Mutating a nanobody against DnaK

The target is the molecular chaperone DnaK from Pseudomonadota, possibly a single domain: MTVDLKPFRDRIEADLTRLEAAIEEIQRSAAPVTLDQSSVGRLSRMDALQQQAMAQGTLGRLRVSRRRLLAAIERIETGVFGRCCQCDDAIESDRLEADPGTVFCLECAAERGAGDGR

The starting nanobody, numbered sequentially like the target: EVQLVESGGGLVQTGDSLRLSCAASGSISSSFAVAWFRQAPGKQRELVARVSIRGTLHYADFAKVRFTISRDTAKQTVYLQMSSLRPEDTAVYYCAVIDDDLQYWGQGTQVTVSS

Here is the predicted structure of the unmutated complex.
């Protein structure tokens, strides 16, 4: 009820700032590479394409992380932050401190990872 | 991508009932949490009701008696049944879905309650 959400909001916004900067950095290195000169060997072209593919994979992961954090801000603004989506109990504070984007409490996260009712 | 479309809003009189629907389209998992929010002019968006993946219900105090949230997971549709409407219920009503740790919003549907 009375958990101060400002520290979570401030941390999420700081994390978003770092994430946006990382995305911009990788976007420059992931730009399409055109290697049309015959003086550049086939192996150099393959290396450039491989580097672009790795950068694109990293961008995908960073963009998912950004969406998670933006959604966490929305939950703070609408008053549902910290509630487990599965059981509706409060999420443990140490889980939220470790990952403010989390939406399952410890018990529900474990249950979903197990995939059955052992 | 998930898209949410609200419908069922409109102009009604004090004391009337209204049923809002929210249809989800796109790739959504079979287990998701849903909520209804509303935003009156000049006010912050506020929770009306939510239902967890397990079906645990929560209502804002103003909604406990007069509103009922439900869902039809087979149709990927969420409902908000509103009864005994009052002028202070006038707002844009939004549905929201939390699917895994991502959140999706509909465009909203206007409900106007005249005295």
């Amino acid at each position: 009820m009375t958990v101060d959400l400002k520290p979570f909001r401030d941390r999420i916004e700081a994390d978003l700032t770092r994430l946006e900067a990382a995305i911009e950095e990788i976007q420059r290195s992931a730009a399409p590479v055109t290697l049309d000169q015959s003086s550049v060997g086939r192996l150099s072209r393959m290396d450039a394409l491989q580097q672009q593919a790795m950068a694109q994979g990293t961008l995908g992961r960073l963009r998912v992380s950004r969406r998670r954090l933006l959604a966490a801000i929305e939950r703070i603004e609408t008053g549902v932050f910290g509630r487990c989506c599965q059981c509706d109990d409060a999420i443990e504070s140490d889980r939220l401190e470790a990952d403010p984007g989390t939406v399952f409490c410890l018990e529900c996260a474990a249950e979903r990872g197990a995939g059955d009712g052992r | 991508e998930v898209q949410l479309v609200e419908s069922g809003g409109g102009l009604v009189q004090t004391g009337d009932s209204l049923r809002l629907s929210c249809a989800a389209s796109g790739s959504i998992s079979s287990s998701f949490a849903v909520a209804w929010f509303r935003q009156a002019p000049g006010k912050q968006r506020e929770l009306v009701a939510r239902v967890s993946i397990r079906g645990t219900l929560h209502y804002a105090d103003f909604a406990k008696v007069r509103f009922t949230i439900s869902r039809d997971t087979a149709k990927q549709t969420v409902y908000l049944q509103m009864s005994s409407l009052r002028p202070e219920d006038t707002a844009v009503y939004y549905c929201a879905v939390i699917d895994d740790d991502l959140q999706y919003w509909g465009q909203g549907t206007q409900v106007t309650v005249s005295s």

All structures, and all gains, losses and neutral effects described here, are computational estimates rather than measurements.

Do Ala33Phe, Ile53Thr and Asp100Gly together impair binding to the target? Yes, predicted binding is impaired. In CDR1, Phe33 adds the target's Val80 and Cys84 to its Cys85 contact. In CDR2, Thr53 keeps a backbone hydrogen bond to Cys85 but loses isoleucine's side-chain contacts with Cys85 and Phe104. Position 100 in CDR3 stays marginal. No single mutation can be blamed.

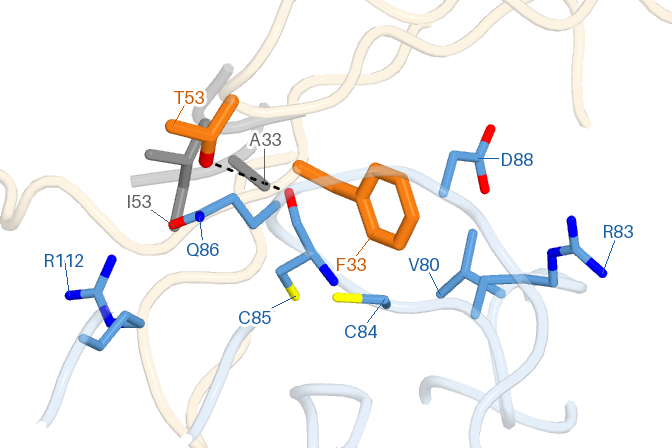
Ile53Thr and Ala33Phe near target Val80, Cys85 and Gln86, with old side chains gray, new ones orange and target residues blue. Here and below, any dashes link polar atoms that lie close in one sampled model; the description keeps to bonds found in a majority of the models.

If Ala33Ser, Ser52Asn, Leu102Thr and Tyr104Phe were made in the starting design, would binding suffer? Yes, severely, the prediction says. Originally, the binder's Ser52 hydrogen-bonds to the target's Gln86 backbone, while Ala33 and Leu102 rest against its Cys85 and its Arg67 and Arg68, respectively. The variant cannot be placed reliably, so contacts offer no explanation.

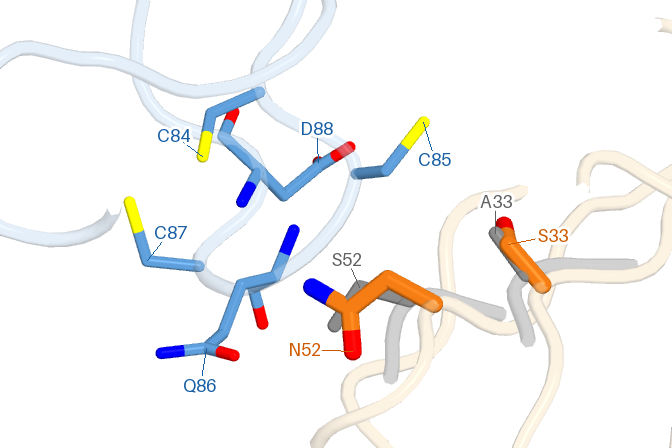
Ser52Asn and Ala33Ser, overlaid on the earlier pose, near target Cys85 and Gln86.

Is the variant with Ser31Asn, Arg50Tyr, Ser52Arg and Tyr104Ile an upgrade or a downgrade? A large predicted downgrade, with no dependable pose. Binder positions 31 and 104 only graze the target. Losing Arg50's salt bridge to the target's Asp88, or crowding its Gln86 with a long residue at 52, seems the likelier trouble.

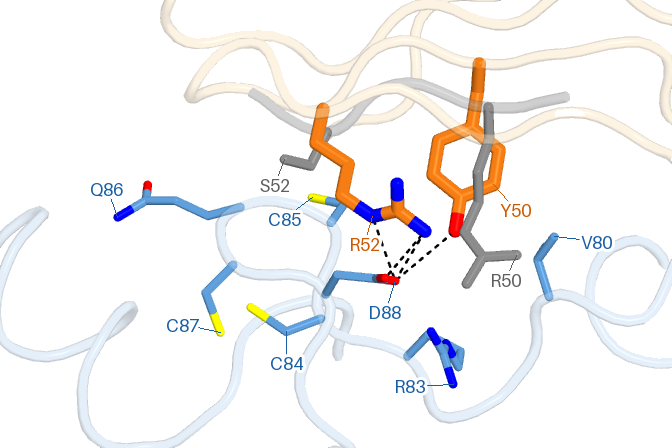
Ser52Arg and Arg50Tyr near target Arg83, Gln86 and Asp88.

Would Arg50Glu, Ile53Leu and Asp100Thr compromise the binder's hold? Yes, the modelled hold weakens sharply, and the pose becomes uncertain. Glu50 would put a negative charge beside the target's Asp88, and leucine branches differently from the isoleucine lying against its Cys85, Gln86 and Phe104. Either could contribute.

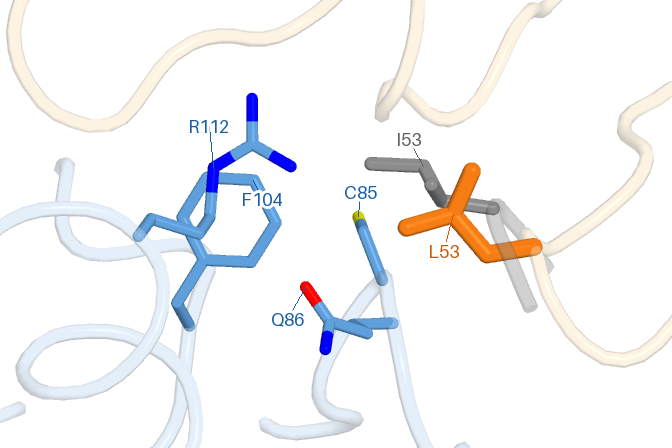
Ile53Leu near target Cys85, Gln86 and Phe104.

Is binding preserved, improved or reduced following Arg54Met? Greatly reduced in the prediction, with no credible pose. The binder's Arg54, in CDR2, makes a backbone hydrogen bond with the target's Gln86 and a salt bridge with its Glu111. Methionine is long but uncharged, so this lone mutation suggests the charge pair matters.

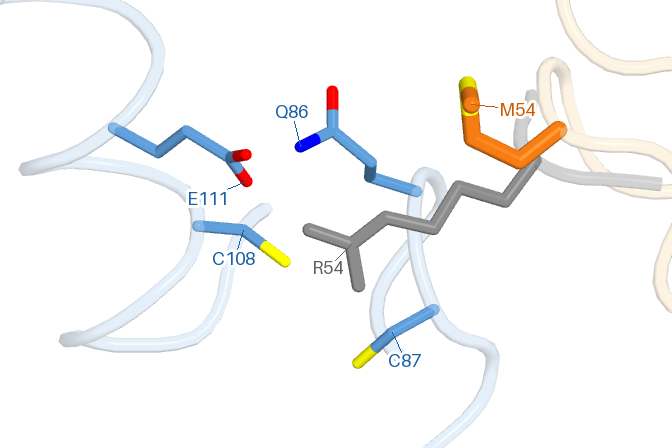
Arg54Met, overlaid on the earlier pose, near target Gln86 and Glu111.

Does Leu102Asp impair binding? Yes, computed binding falls. The binder's leucine lies against Arg67 and Arg68 on a target helix. Aspartate gains a salt bridge with Arg67 but leaves Arg68, and the neighboring binder Asp101 loses the target's Val103. Covering the arginines' hydrocarbon stems may be worth more here than pairing with a charge.

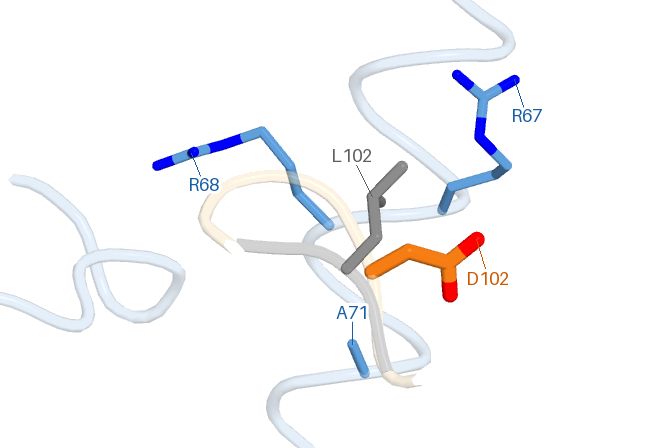
Leu102Asp near target Arg67 and Arg68.

If Ala33Met, Asp101Phe and Gln103Leu were made, would binding suffer? No, it is predicted to improve. Met33 keeps the contact with the target's Cys85. Phe101 gives up a salt bridge to the target's Arg68 but still touches that residue and Val103, while Leu103 settles against its Glu74, which glutamine only brushed. Added nonpolar contact may explain the shared gain. All three carry forward into the best design so far.

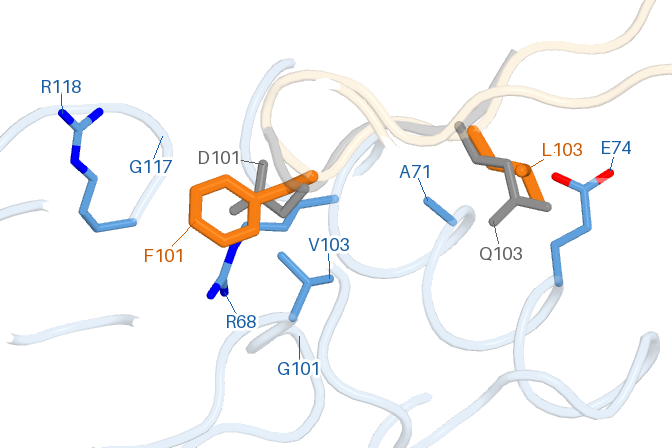
Asp101Phe and Gln103Leu near target Arg68, Glu74 and Val103.

Is Ile53His an upgrade or a downgrade on that design? Neither; it is a predicted sideways move. Histidine retains the backbone bond to the target's Cys85 and contact with Gln86, but loses side-chain contact with Cys85 and Phe104. The binder's Ser30 and Ser31 gain hydrogen bonds to the target's Arg112 and Gln86, perhaps compensating. Ile53 stays.

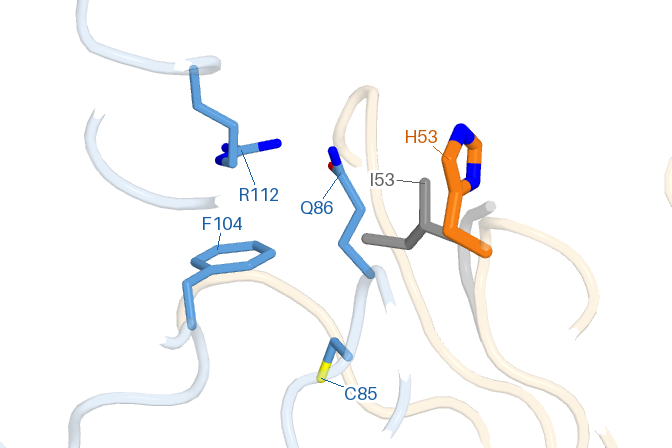
Ile53His near target Cys85, Gln86 and Phe104.

Would Asp100Glu compromise the hold? Unlikely; the modelled hold tightens. The binder's aspartate has no consistent partner. Glutamate, one carbon longer, forms a salt bridge with the target's Arg68, touches its Val103, and hydrogen-bonds through its own backbone to Arg75. Nearby contacts rearrange too, but the extra reach plausibly drives the gain. Glu100 joins the best design so far.

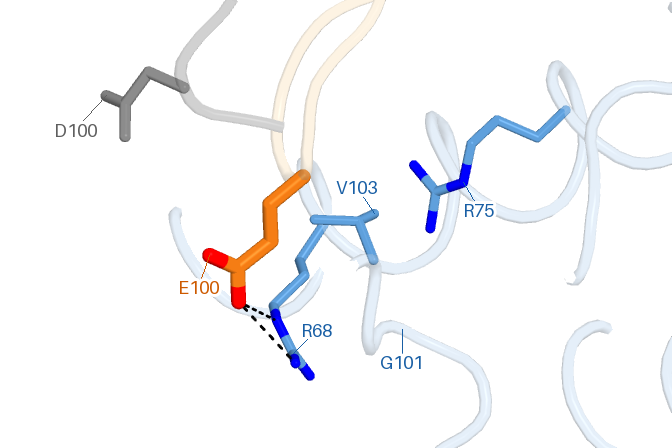
Asp100Glu near target Arg68, Arg75 and Val103, with the old binder overlaid on the new pose.

Is binding preserved, improved or reduced following Ser52Ala? Preserved, by the prediction. Alanine loses the hydrogen bond and contact with the target's Gln86 but still touches its Cys87, so the serine hydroxyl appears dispensable. With no gain, Ser52 stays after this step.

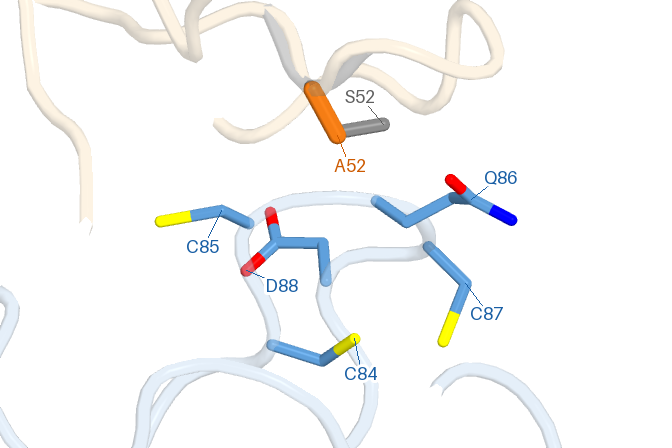
Ser52Ala near target Gln86 and Cys87.

Do Ser52Val, Ile53Met and Phe101Tyr impair binding? Yes, predicted binding is impaired. Val52 touches the whole target stretch from Cys85 to Asp88, and Met53 reaches its Phe104. However, Tyr101 loses the target's Val64, and the binder's Thr56 loses a hydrogen bond to the Cys87 backbone. Broader contact need not mean a better fit.

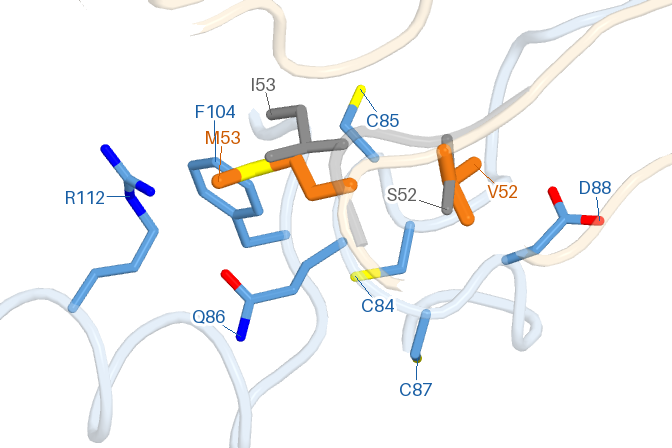
Ser52Val and Ile53Met near target Cys85 to Asp88 and Phe104.

If Ile98Val, Asp99Val and Leu103Pro were made in CDR3, would binding suffer? Yes, it is expected to. The shorter Val98 trades the target's Val80 for Cys85, Val99 keeps its backbone bond to the target's Arg75, and Pro103 holds Glu74 but loses Thr78. Reduced coverage of the end of this target helix is a possible cause.

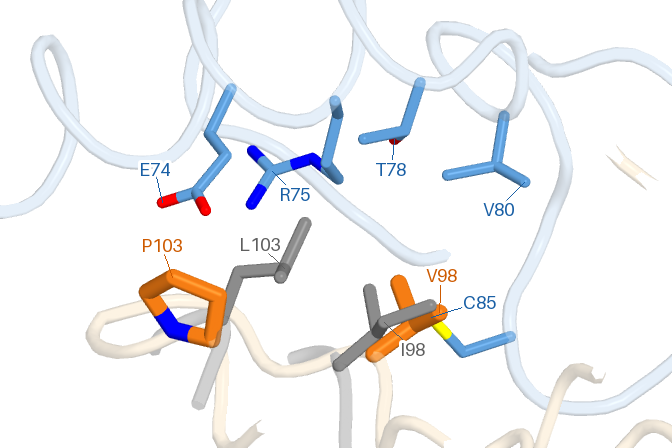
Ile98Val and Leu103Pro near target Glu74, Thr78 and Val80.

Is the variant with Arg50Tyr, Arg54Glu, Glu100Trp and Phe101Glu an upgrade or a downgrade? A steep computed downgrade, and the pose shifts. The salt bridges from binder positions 50, 54 and 100 to the target's Asp88, Glu111 and Arg68 disappear, although Tyr50 hydrogen-bonds to Asp88. Glu101 takes over Arg68 but sits near the target's Asp99, which probably repels it.

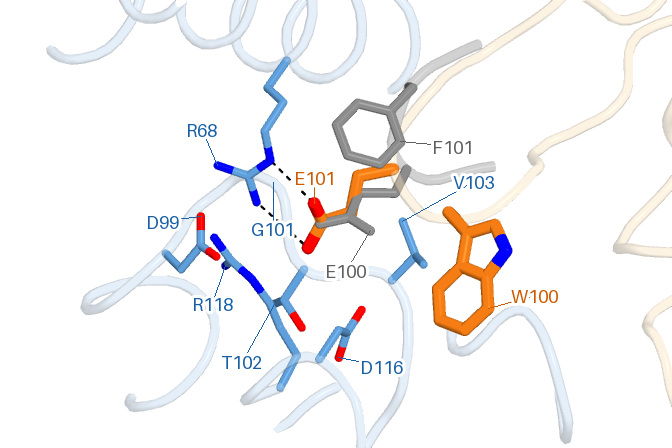
Phe101Glu and Glu100Trp near target Arg68, Asp99 and Val103.

Would Arg50Asn, Ser52Lys and Arg54Glu compromise the hold? Yes, the predicted hold is far weaker, in a different pose. Asn50 bonds to the target's Gln86 backbone and Lys52 pairs with its Glu111, while Glu54 has no stable contact. Moving the positive charge along CDR2 apparently fails to reproduce the original fit.

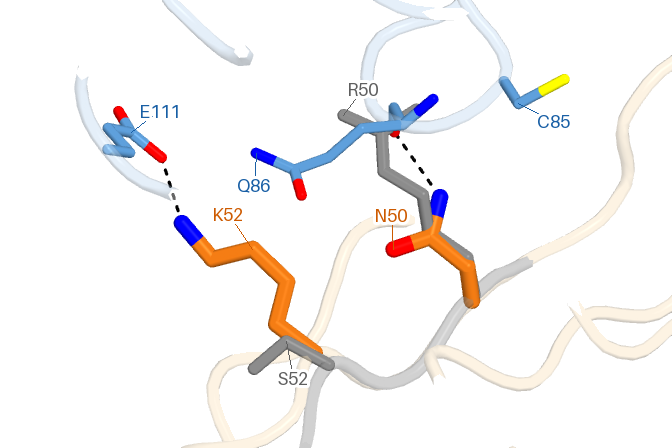
Ser52Lys and Arg50Asn near target Gln86 and Glu111, with the old binder overlaid on the new pose.

Is binding preserved, improved or reduced following Ser52Trp, Arg54Asn and His58Phe? Greatly reduced in the model, which finds no trustworthy pose. The binder's His58 hardly meets the target. Likelier causes are tryptophan's bulk beside the target's Gln86 and Cys87, and the removal of Glu111's charged partner.

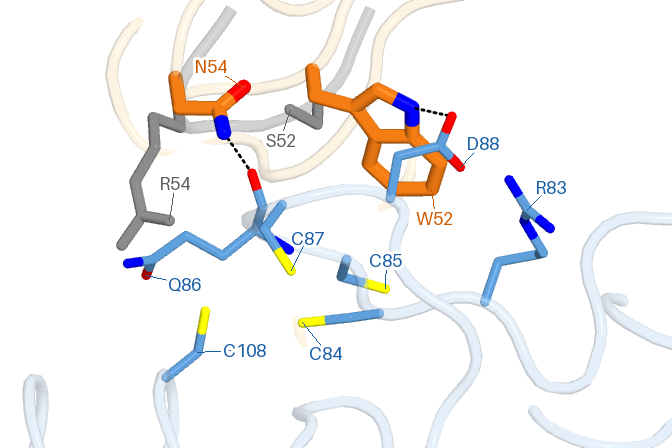
Ser52Trp and Arg54Asn near target Gln86, Cys87 and Asp88.

Do Ser52Arg, Ile53Asn, Asp99Arg and Leu103Ile impair binding? Yes, heavily in the prediction, leaving the pose unresolved. Arg52 may crowd the target's Gln86 loop, and Arg99 would bring a positive charge near its Arg75. Binder positions 53 and 103, which touch the target's Cys85 and Glu74 respectively, also change, so the cause stays open.

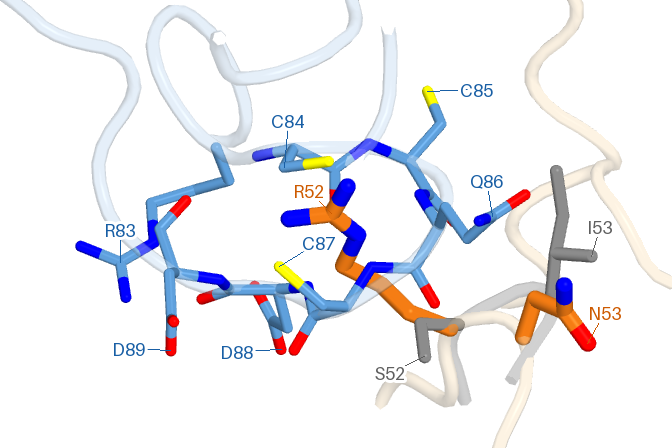
Ser52Arg and Ile53Asn, overlaid on the earlier pose, near target Cys85 to Asp88.

If Arg50Ser, Ser52Ala, Asp99Glu and Leu102Phe were made, would binding suffer? No, computed binding improves. Arg50 paired with the target's Asp88 but sat close to its like-charged Arg83; Ser50 hydrogen-bonds to Arg83 instead. Ala52 nestles against the target's Gln86, Cys87 and Asp88, Glu99 keeps the backbone bond to Arg75, and Phe102 reaches Arg67, which leucine no longer touched. Relieved repulsion and added contact may both help. All four enter the best design so far.

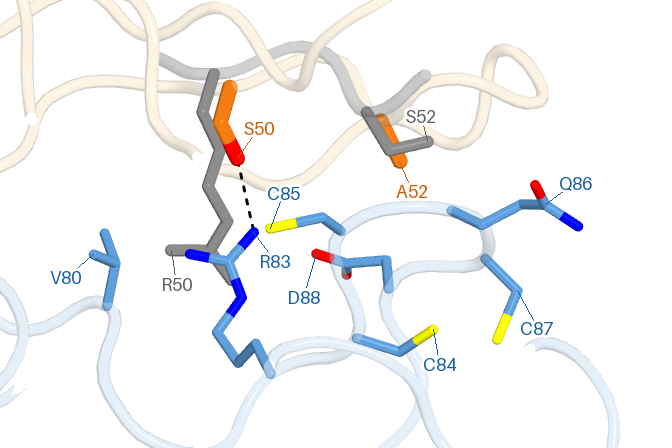
Ser52Ala and Arg50Ser near target Arg83, Gln86 and Asp88.

Is the variant with Arg54Lys, Glu99Ala, Phe101Glu and Phe102Leu an upgrade or a downgrade? A large predicted downgrade. Lys54 and Leu102 retain their predecessors' contacts, including the salt bridge to the target's Glu111. Ala99 loses the target's Arg75, and Glu101 leaves Arg67 and pairs with Arg68, displacing the binder's Glu100. The two glutamates may compete for one arginine.

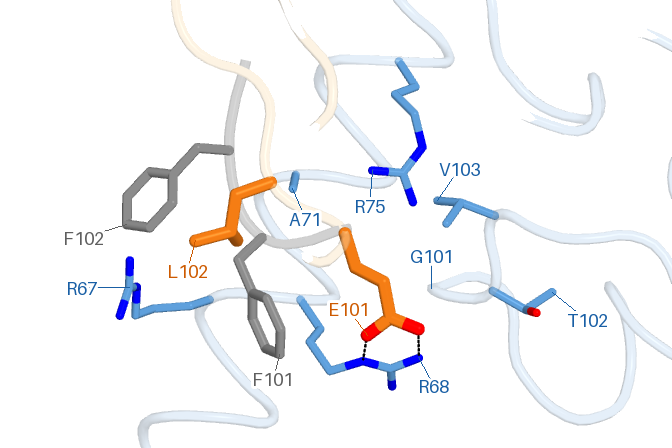
Phe101Glu and Phe102Leu near target Arg67, Arg68 and Val103.

The best design overall carries Ala33Met, Arg50Ser, Ser52Ala, Asp99Glu, Asp100Glu, Asp101Phe, Leu102Phe and Gln103Leu. It has a confidently modelled interface and is predicted to bind far better than the starting nanobody: EVQLVESGGGLVQTGDSLRLSCAASGSISSSFMVAWFRQAPGKQRELVASVAIRGTLHYADFAKVRFTISRDTAKQTVYLQMSSLRPEDTAVYYCAVIEEFFLYWGQGTQVTVSS

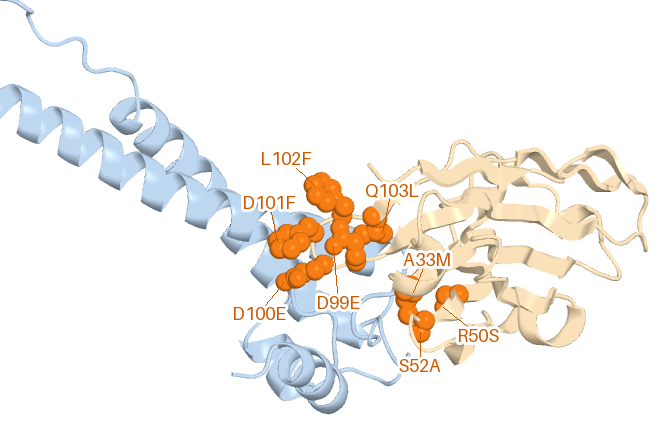
The final complex, with the target pale blue, the binder pale orange and the mutated side chains as orange spheres.

Along the target's Arg83 to Asp88 loop, the predictions favor a CDR2 that keeps the backbone bonds from positions 53 and 54, with Arg54 reaching the target's Glu111. Position 52 suits a small residue, and 53 accepts isoleucine or histidine. Serine at 50 and methionine at 33 belong to improved combinations, though neither was tried alone.

Along the target helix from Arg67 to Thr78, the predictions favor Glu100 as the partner for Arg68, a backbone bond from binder position 99 to Arg75, and sizeable nonpolar side chains at 98, 101, 102 and 103. The framework's Phe37, Leu47 and Trp105 cover the target's Thr78 and Val80.

They disfavor removing the positive charge at binder position 54 and placing aspartate at 102. Residues larger than alanine or serine at 52, and glutamate at 101, also look best avoided, though that evidence comes only from combined mutations.